An aspartate at the very end of the target chain was the most distinctive residue of this site, its negative charge drawing lysine and arginine side chains from the bound nanobody. The target was a FadR family transcriptional regulator from Marinilactibacillus psychrotolerans, possibly a single domain of it. All structures and binding effects described here were predicted by computation, and none should be taken as an experimental result.

Target sequence: MENKTLVEITTQKILSYIQEHKLQIGDRLPNEFTLAEQLKVSRNTIREATKMLKSRNIIEVKQGSRIFINAKKD

Starting nanobody, numbered sequentially rather than by an antibody scheme: QVQLVESGGGLVQAGGSLRLSCTASGRTYDIVKVAWFRQAPGKERDRVSAIILIGGSTWYHDSVKGRFTISRDNAKNTVYLQMNSLKPEDTAVYYCAASEDLSARKPEEYDYWGQGTQVTVSS

The two are predicted to dock like this:
Amino acid sequence: MENKTLVEITTQKILSYIQEHKLQIGDRLPNEFTLAEQLKVSRNTIREATKMLKSRNIIEVKQGSRIFINAKKD
Amino acid sequence: QVQLVESGGGLVQAGGSLRLSCTASGRTYDIVKVAWFRQAPGKERDRVSAIILIGGSTWYHDSVKGRFTISRDNAKNTVYLQMNSLKPEDTAVYYCAASEDLSARKPEEYDYWGQGTQVTVSS
């Protein structure tokens, strides 16, 4: 429990990106390629991080690898 | 691990106001939703209000709309519930809960819970 995986660290960096850029529900994130370059991780690491964020219902991934902050309302 | 601590409860006359605070500490990076629940004796925990920390979208139970306001101070890792025009039926233990899942609604879907703070509204 003391060490985080690279995927977990990457997930937290994406969440921090959302906060730092004041992104809101429905806003678009950079695509996986751009995120991989900006965060200096492999595309596979970004792909796994986005799978985790999708399973947590935080993002949606649409056709063309377009990533959006989930807009589902309560 | 994340710890949540509620404060601000107490005894107030009907029509009065209270502000509840929920302060988060620990590994708070993964929290994306915070909700207030309340539980009266012999009843289930009911969700009163929620805030999505991404973008600040809010939700209110119909019984509190227009009277209660949920808000967040990002710098203090604190979520507030401003309770105005209080009624005796608002009497309950109020719990702060946090989730890493944006779709969380039911109590079992929240990962972290505070100890609760008592709100008593006298007539």

In the starting model, that aspartate, target D74, formed salt bridges with the binder's K33, R47 and R105 and lay against its W59. In CDR1, Y29 and D30 met target Q12, D30 also bound target R56, and V32 rested on target I58. In CDR2, I52 and I54 touched target I25 and I69, respectively, while CDR3 ran along target R56, N57 and I58. This nanobody was the first working design.

The first variant, E100K/D101W in CDR3, was predicted to destabilize the complex greatly. E100 had made a backbone hydrogen bond to target R56, while D101 had leaned on R56 and hydrogen-bonded to target N57. The variant could not be placed reliably on the target. A bulky indole may have been a poor substitute for the small polar aspartate.

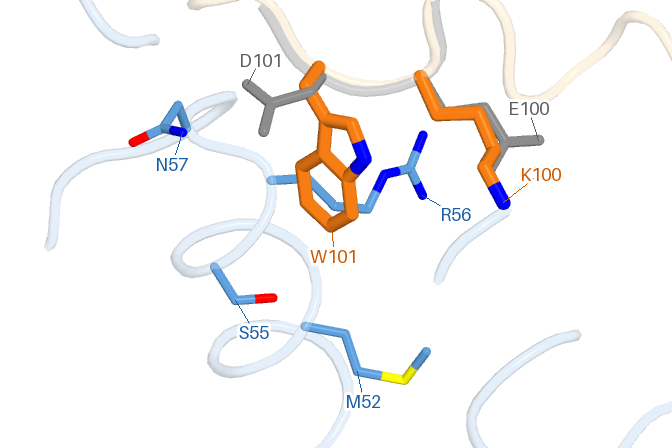
E100K/D101W laid onto the earlier pose near target R56 and N57, with old side chains gray, new ones orange and target residues blue. Dashes in these pictures mark polar contacts in a single prediction; a bond that most other predictions lack is treated as absent in the text.

I52W/E100K was predicted to be strongly beneficial and became the working design. In CDR2, I52 had touched target I25, whereas W52 lay against target K73 and D74, plausibly giving the chain end a broad supporting surface. K100 kept the backbone bond to target R56. The gain came despite the loss of D30's salt bridge and D101's packing with R56, and of S103's hydrogen bond to target N57. Since K100 appeared in both variants so far, the earlier setback probably came from W101.

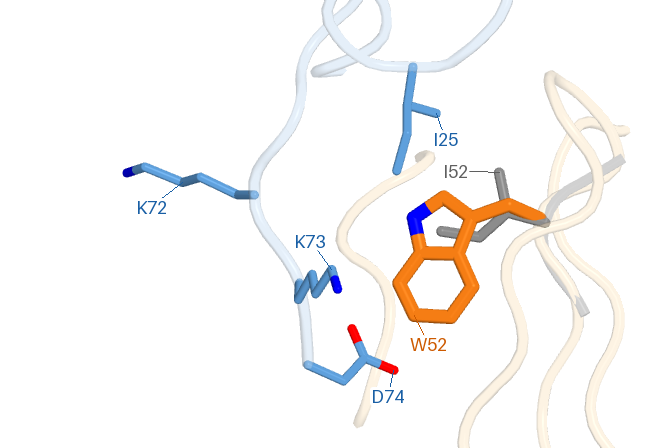
I52W beside target I25, K73 and D74.

For D101S/L102P, the prediction was strongly deleterious. D101 had bonded to target N57, and L102 had joined target R56 backbone to backbone while resting on target I58. No dependable binding geometry emerged. Proline has no amide hydrogen to donate and restricts the backbone, which may have disturbed this pairing, while serine has less reach than aspartate.

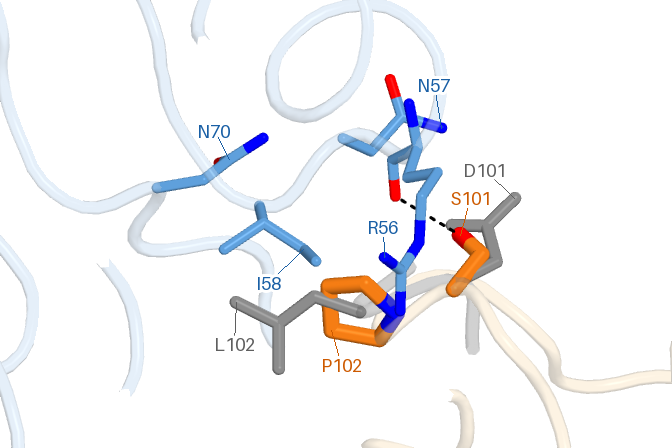
D101S/L102P near target R56, N57 and I58.

D30E/V32T in CDR1 was predicted to destabilize the complex severely. D30 had provided a backbone hydrogen bond to target R56, and V32 a nonpolar contact with target I58. The variant's position was uncertain. Threonine matches valine in shape, but its hydroxyl may have been unwelcome beside an isoleucine, and the longer glutamate could also have contributed.

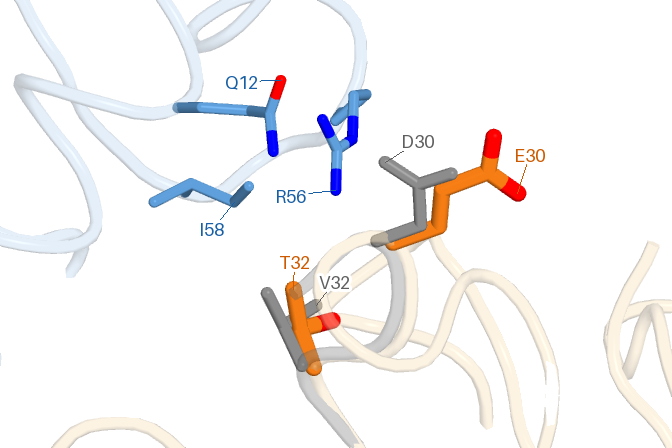
D30E/V32T with target Q12, R56 and I58.

Y29I/K100Q was predicted to stabilize the complex, and both edits were carried forward. By this stage Y29 only grazed target Q12, L15 and S16, whereas I29 sat against Q12 and L15. The compact branched chain seemed to fit this helix face better than the ring. Q100 preserved the backbone bond to target R56 and removed a positive charge near it, so either edit might have helped.

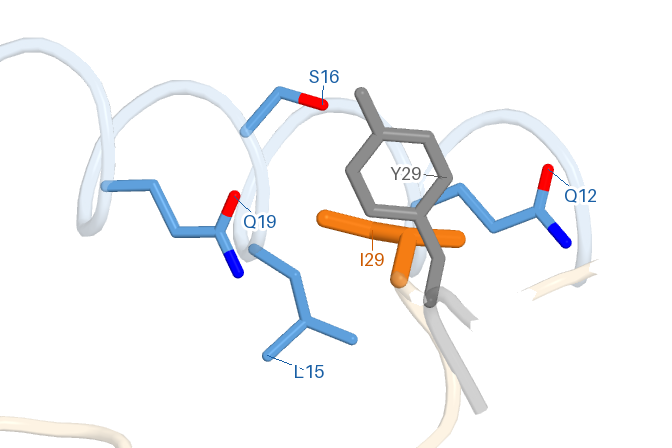
Y29I facing target Q12, L15, S16 and Q19.

With D30K/S103F, a large destabilization was predicted. The binder's D30 had bonded through its backbone to target R56, and S103 had nestled against target N57. The model did not settle on a trustworthy pose. Lysine brought positive charge toward an arginine and phenylalanine added bulk at a small polar contact, both plausible liabilities.

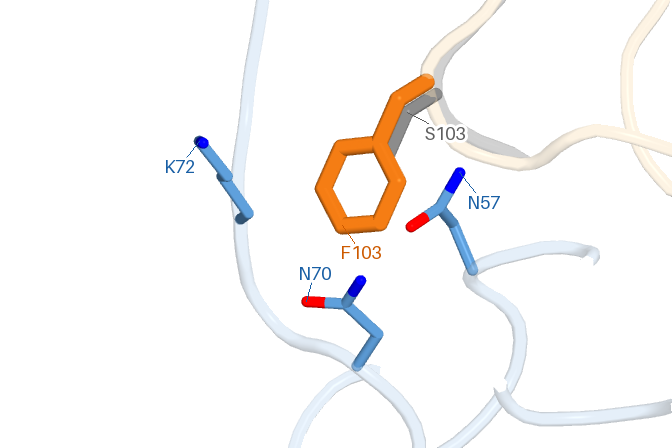
S103F laid onto the earlier pose, near target N57, N70 and K72.

V34M/Q100L was predicted to be beneficial and gave the next working design. Neither valine nor methionine at binder position 34 touched the target consistently, and L100 made the same backbone bond to target R56 as Q100. D30 regained its hydrogen bond to target Q12. The edited residues' own contacts did not explain the gain, which may have reflected a small adjustment of the loops.

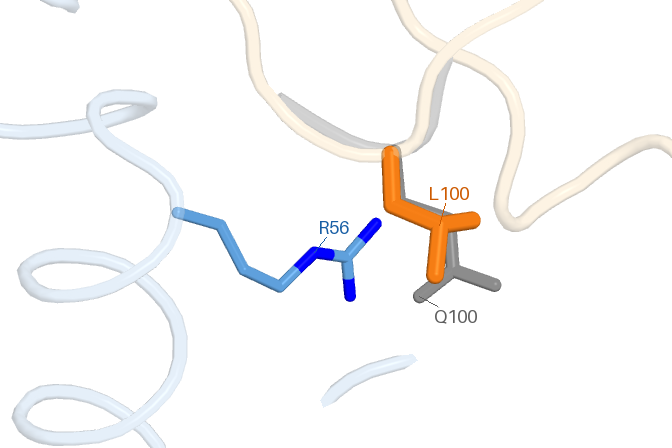
Q100L next to target R56.

A50K/S57Y in CDR2 was predicted to be highly deleterious. The binder's A50 and S57 had scarcely reached target D74 and I25, respectively. K50 now formed a salt bridge with D74, and Y57 met target K73. However, K33 lost its own bridge to D74, and W52 shifted from target K73 and D74 to I25 and K72. The new side chains apparently displaced established partners of the chain end.

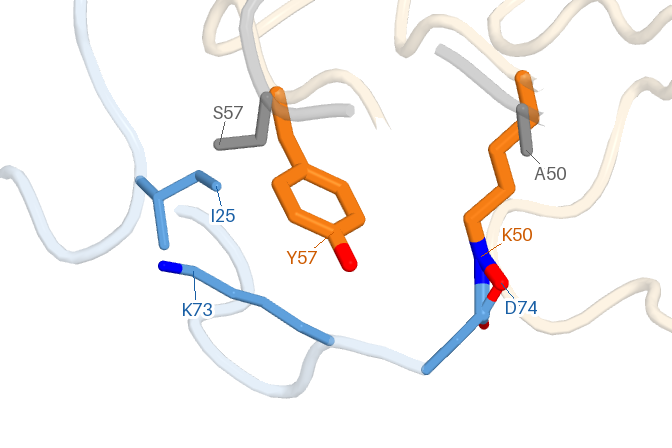
A50K/S57Y around target I25, K73 and D74.

The prediction for V32I/L102H was a marked destabilization. V32 and L102 had both rested on target I58, with L102 also pairing with the backbone of target R56. The variant had no credible docked position. A larger branched residue and a polar ring may together have spoiled this shared hydrophobic contact.

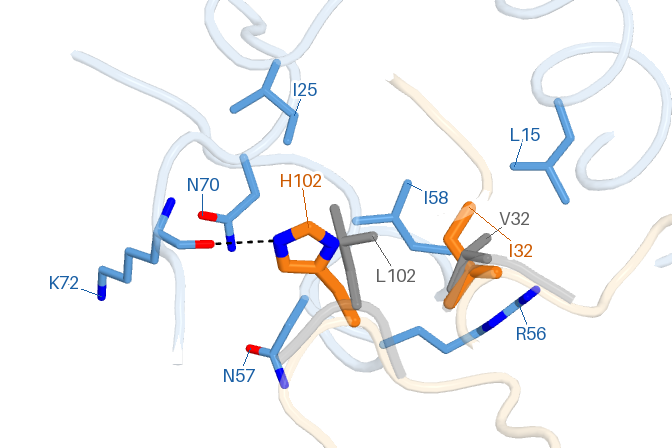
V32I/L102H near target R56, N57 and I58.

K33Y/W59N was predicted to destabilize the complex substantially. K33 had supplied a salt bridge to target D74, and W59 had flanked the same residue. Its pose was too uncertain to interpret, but removing a complementary charge and a broad ring at once probably left the aspartate poorly held.

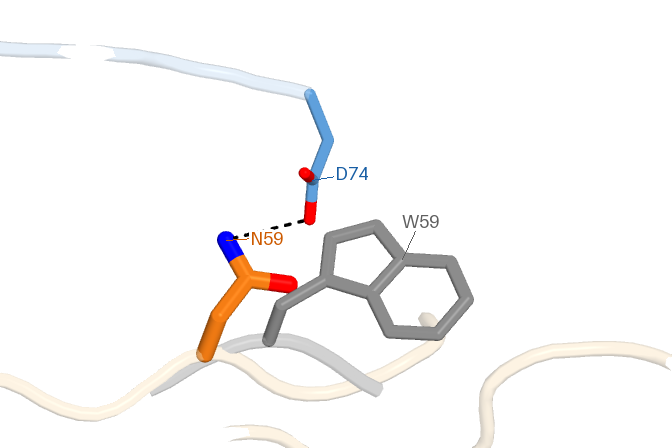
W59N beside target D74.

S103R/A104S in CDR3 was predicted to be strongly deleterious. R103 lay against target N57 as serine had, and S104, like alanine, only brushed target D74. Although D101 regained contact with target R56, W52 lost target K73 and W59 lost D74. The long cationic side chain may have unsettled the lysine-rich tail of the target.

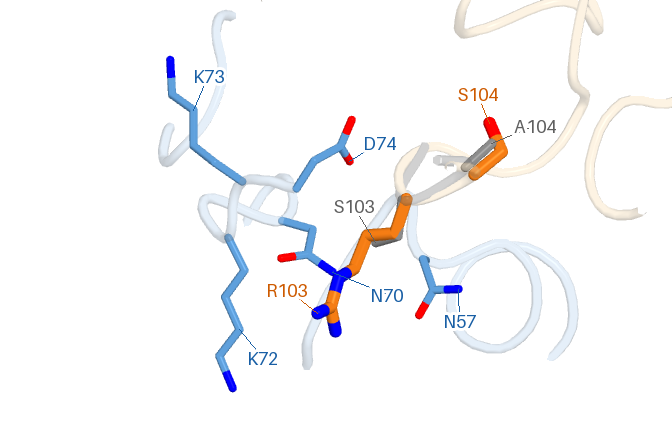
S103R/A104S with target N57, K72, K73 and D74.

For G55Y/L102F, the predicted effect was severely destabilizing. G55 in CDR2 had lain at the fringe of target L23 and Q24, while L102 had engaged target R56 and I58. No reliable arrangement was found. Both edits introduced aromatic rings where space may have been limited.

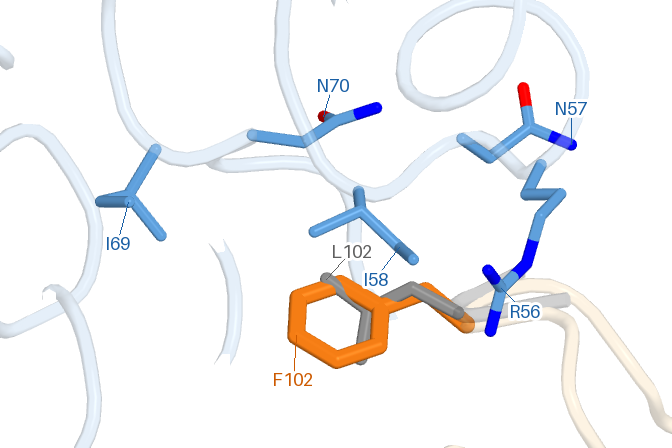
L102F near target R56, N57 and I58.

G55E/W59R was predicted to be very deleterious. E55 reached target Q24 and I25, and R59 touched target D74 as tryptophan had, without forming a salt bridge. Binder I54 exchanged target Q24 for L15, W52 moved from target K73 toward I25, and I29 lost target L15. The added contacts thus seemed to come at the price of shifting the neighboring loops.

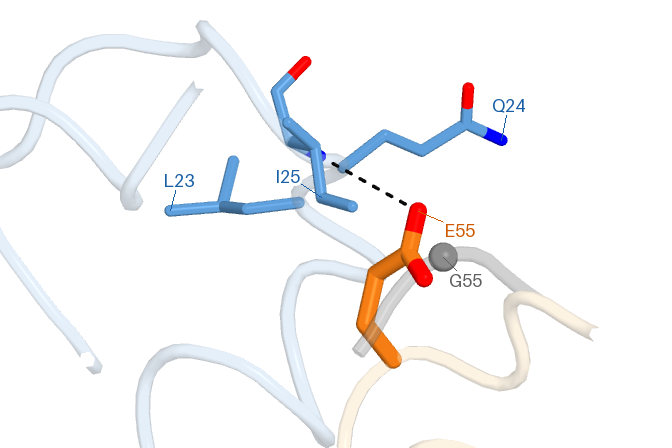
G55E alongside target L23, Q24 and I25.

L102F/R105Y was predicted to destabilize the complex considerably. F102 kept the backbone bond to target R56 and spread across target I25, N57 and I58, so the ring could be accommodated. Y105 still touched target D74 but could not replace arginine's salt bridge. I54, W59 and D101 lost packing against target Q24, D74 and N57, respectively. Both the missing charge and the added bulk may have mattered.

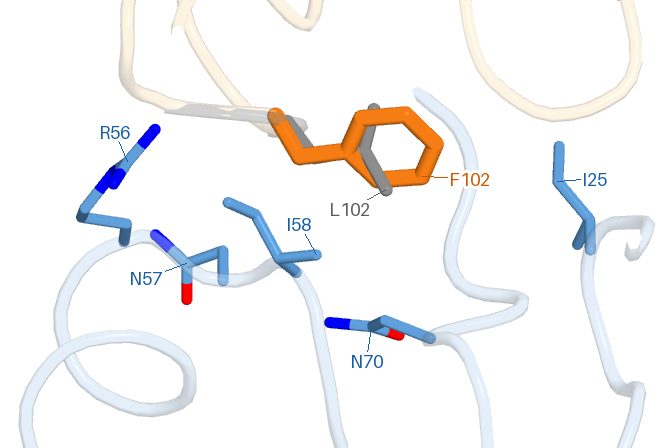
L102F among target I25, R56, N57 and I58.

L100Q/D101Q was predicted to be strongly deleterious. Q100 retained the backbone bond to target R56, but Q101 gave up the aspartate's hydrogen bond and close fit with target N57. New links from binder R27 to target E8 and from S103 to N57 did not compensate. Glutamine at 100 had served in an earlier working design, making the longer, neutral Q101 the likelier main cause.

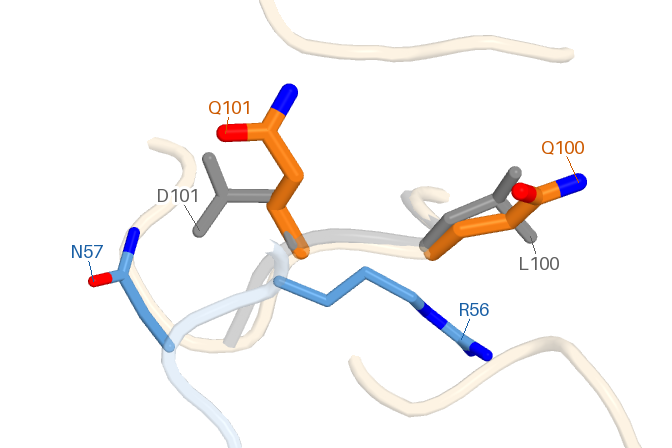
L100Q/D101Q next to target R56 and N57.

W52N/D101N was predicted to be deleterious, though more moderately. N101 preserved both the hydrogen bond and the packing with target N57, suggesting that length mattered more than charge for this contact. N52 only skimmed target I25, abandoning the tryptophan's hold on target K73 and D74, and I54 lost target Q24 and I69. The contacts pointed mainly to the missing indole.

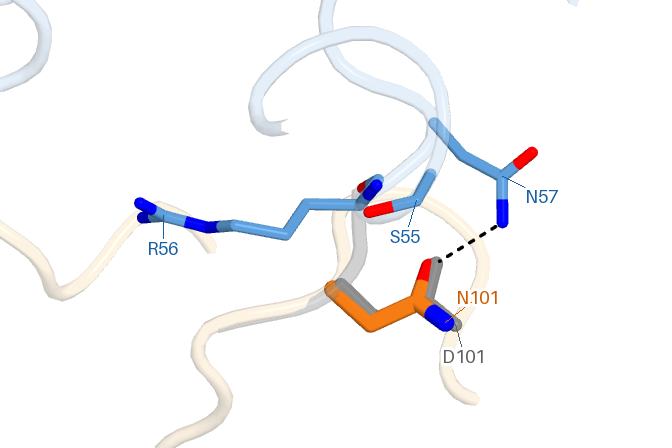
D101N near target S55, R56 and N57.

G55F/L100M was predicted to destabilize the complex greatly. M100 maintained the backbone bond to target R56. Unlike glycine, F55 covered target L23, Q24 and I69, but its neighbor I54 lost Q24 and I69, and W52 lost target K73. The ring appeared to take over surface that the binder already used.

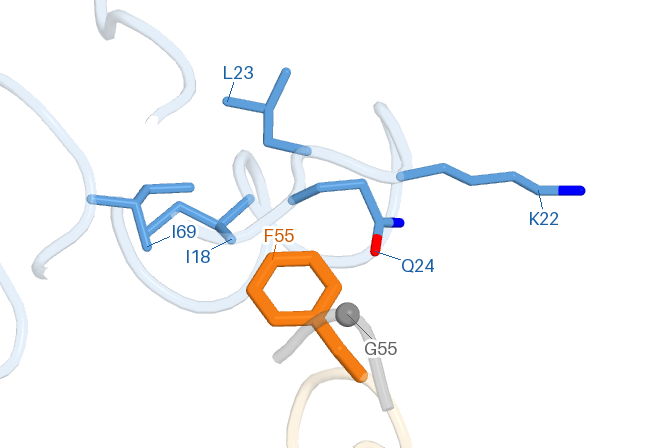
G55F against target L23, Q24 and I69.

The best design overall came from the V34M/Q100L variant. It differed from the start by Y29I/V34M/I52W/E100L and was predicted to form a far more stable complex, with a confidently modelled interface.

Final nanobody: QVQLVESGGGLVQAGGSLRLSCTASGRTIDIVKMAWFRQAPGKERDRVSAIWLIGGSTWYHDSVKGRFTISRDNAKNTVYLQMNSLKPEDTAVYYCAASLDLSARKPEEYDYWGQGTQVTVSS

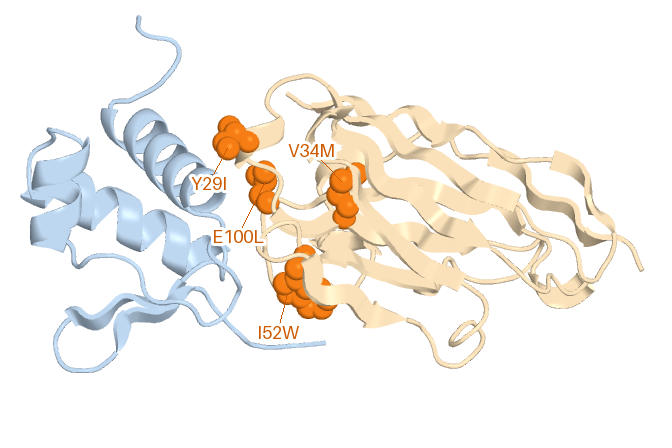
The whole final complex, with the target pale blue, the binder pale orange and side chains that differ from the start as orange spheres.

The predictions favored a binder that enclosed target D74 with positive charge from K33, R47 and R105 and with tryptophans at 52 and 59, W52 also supporting target K73. Along target R56 and N57, they favored backbone hydrogen bonds from binder positions 30, 100 and 102, a short hydrogen-bonding side chain at 101 and a small one at 103. Position 100 kept its bond with varied side chains, and the best design had leucine there. Aliphatic residues suited the remaining surface: V32 and L102 on target I58, I29 on target Q12 and L15, and I54 on target I18, Q24 and I69.

The predictions disfavored variants that replaced G55, D30, V32 or L102, enlarged position 101 or 103, or removed or crowded the partners of target D74. Because edits came in pairs, these individual preferences remained inferences. Across the series, a new contact was not predicted to pay when it pushed the binder's aromatic side chains off the end of the target chain.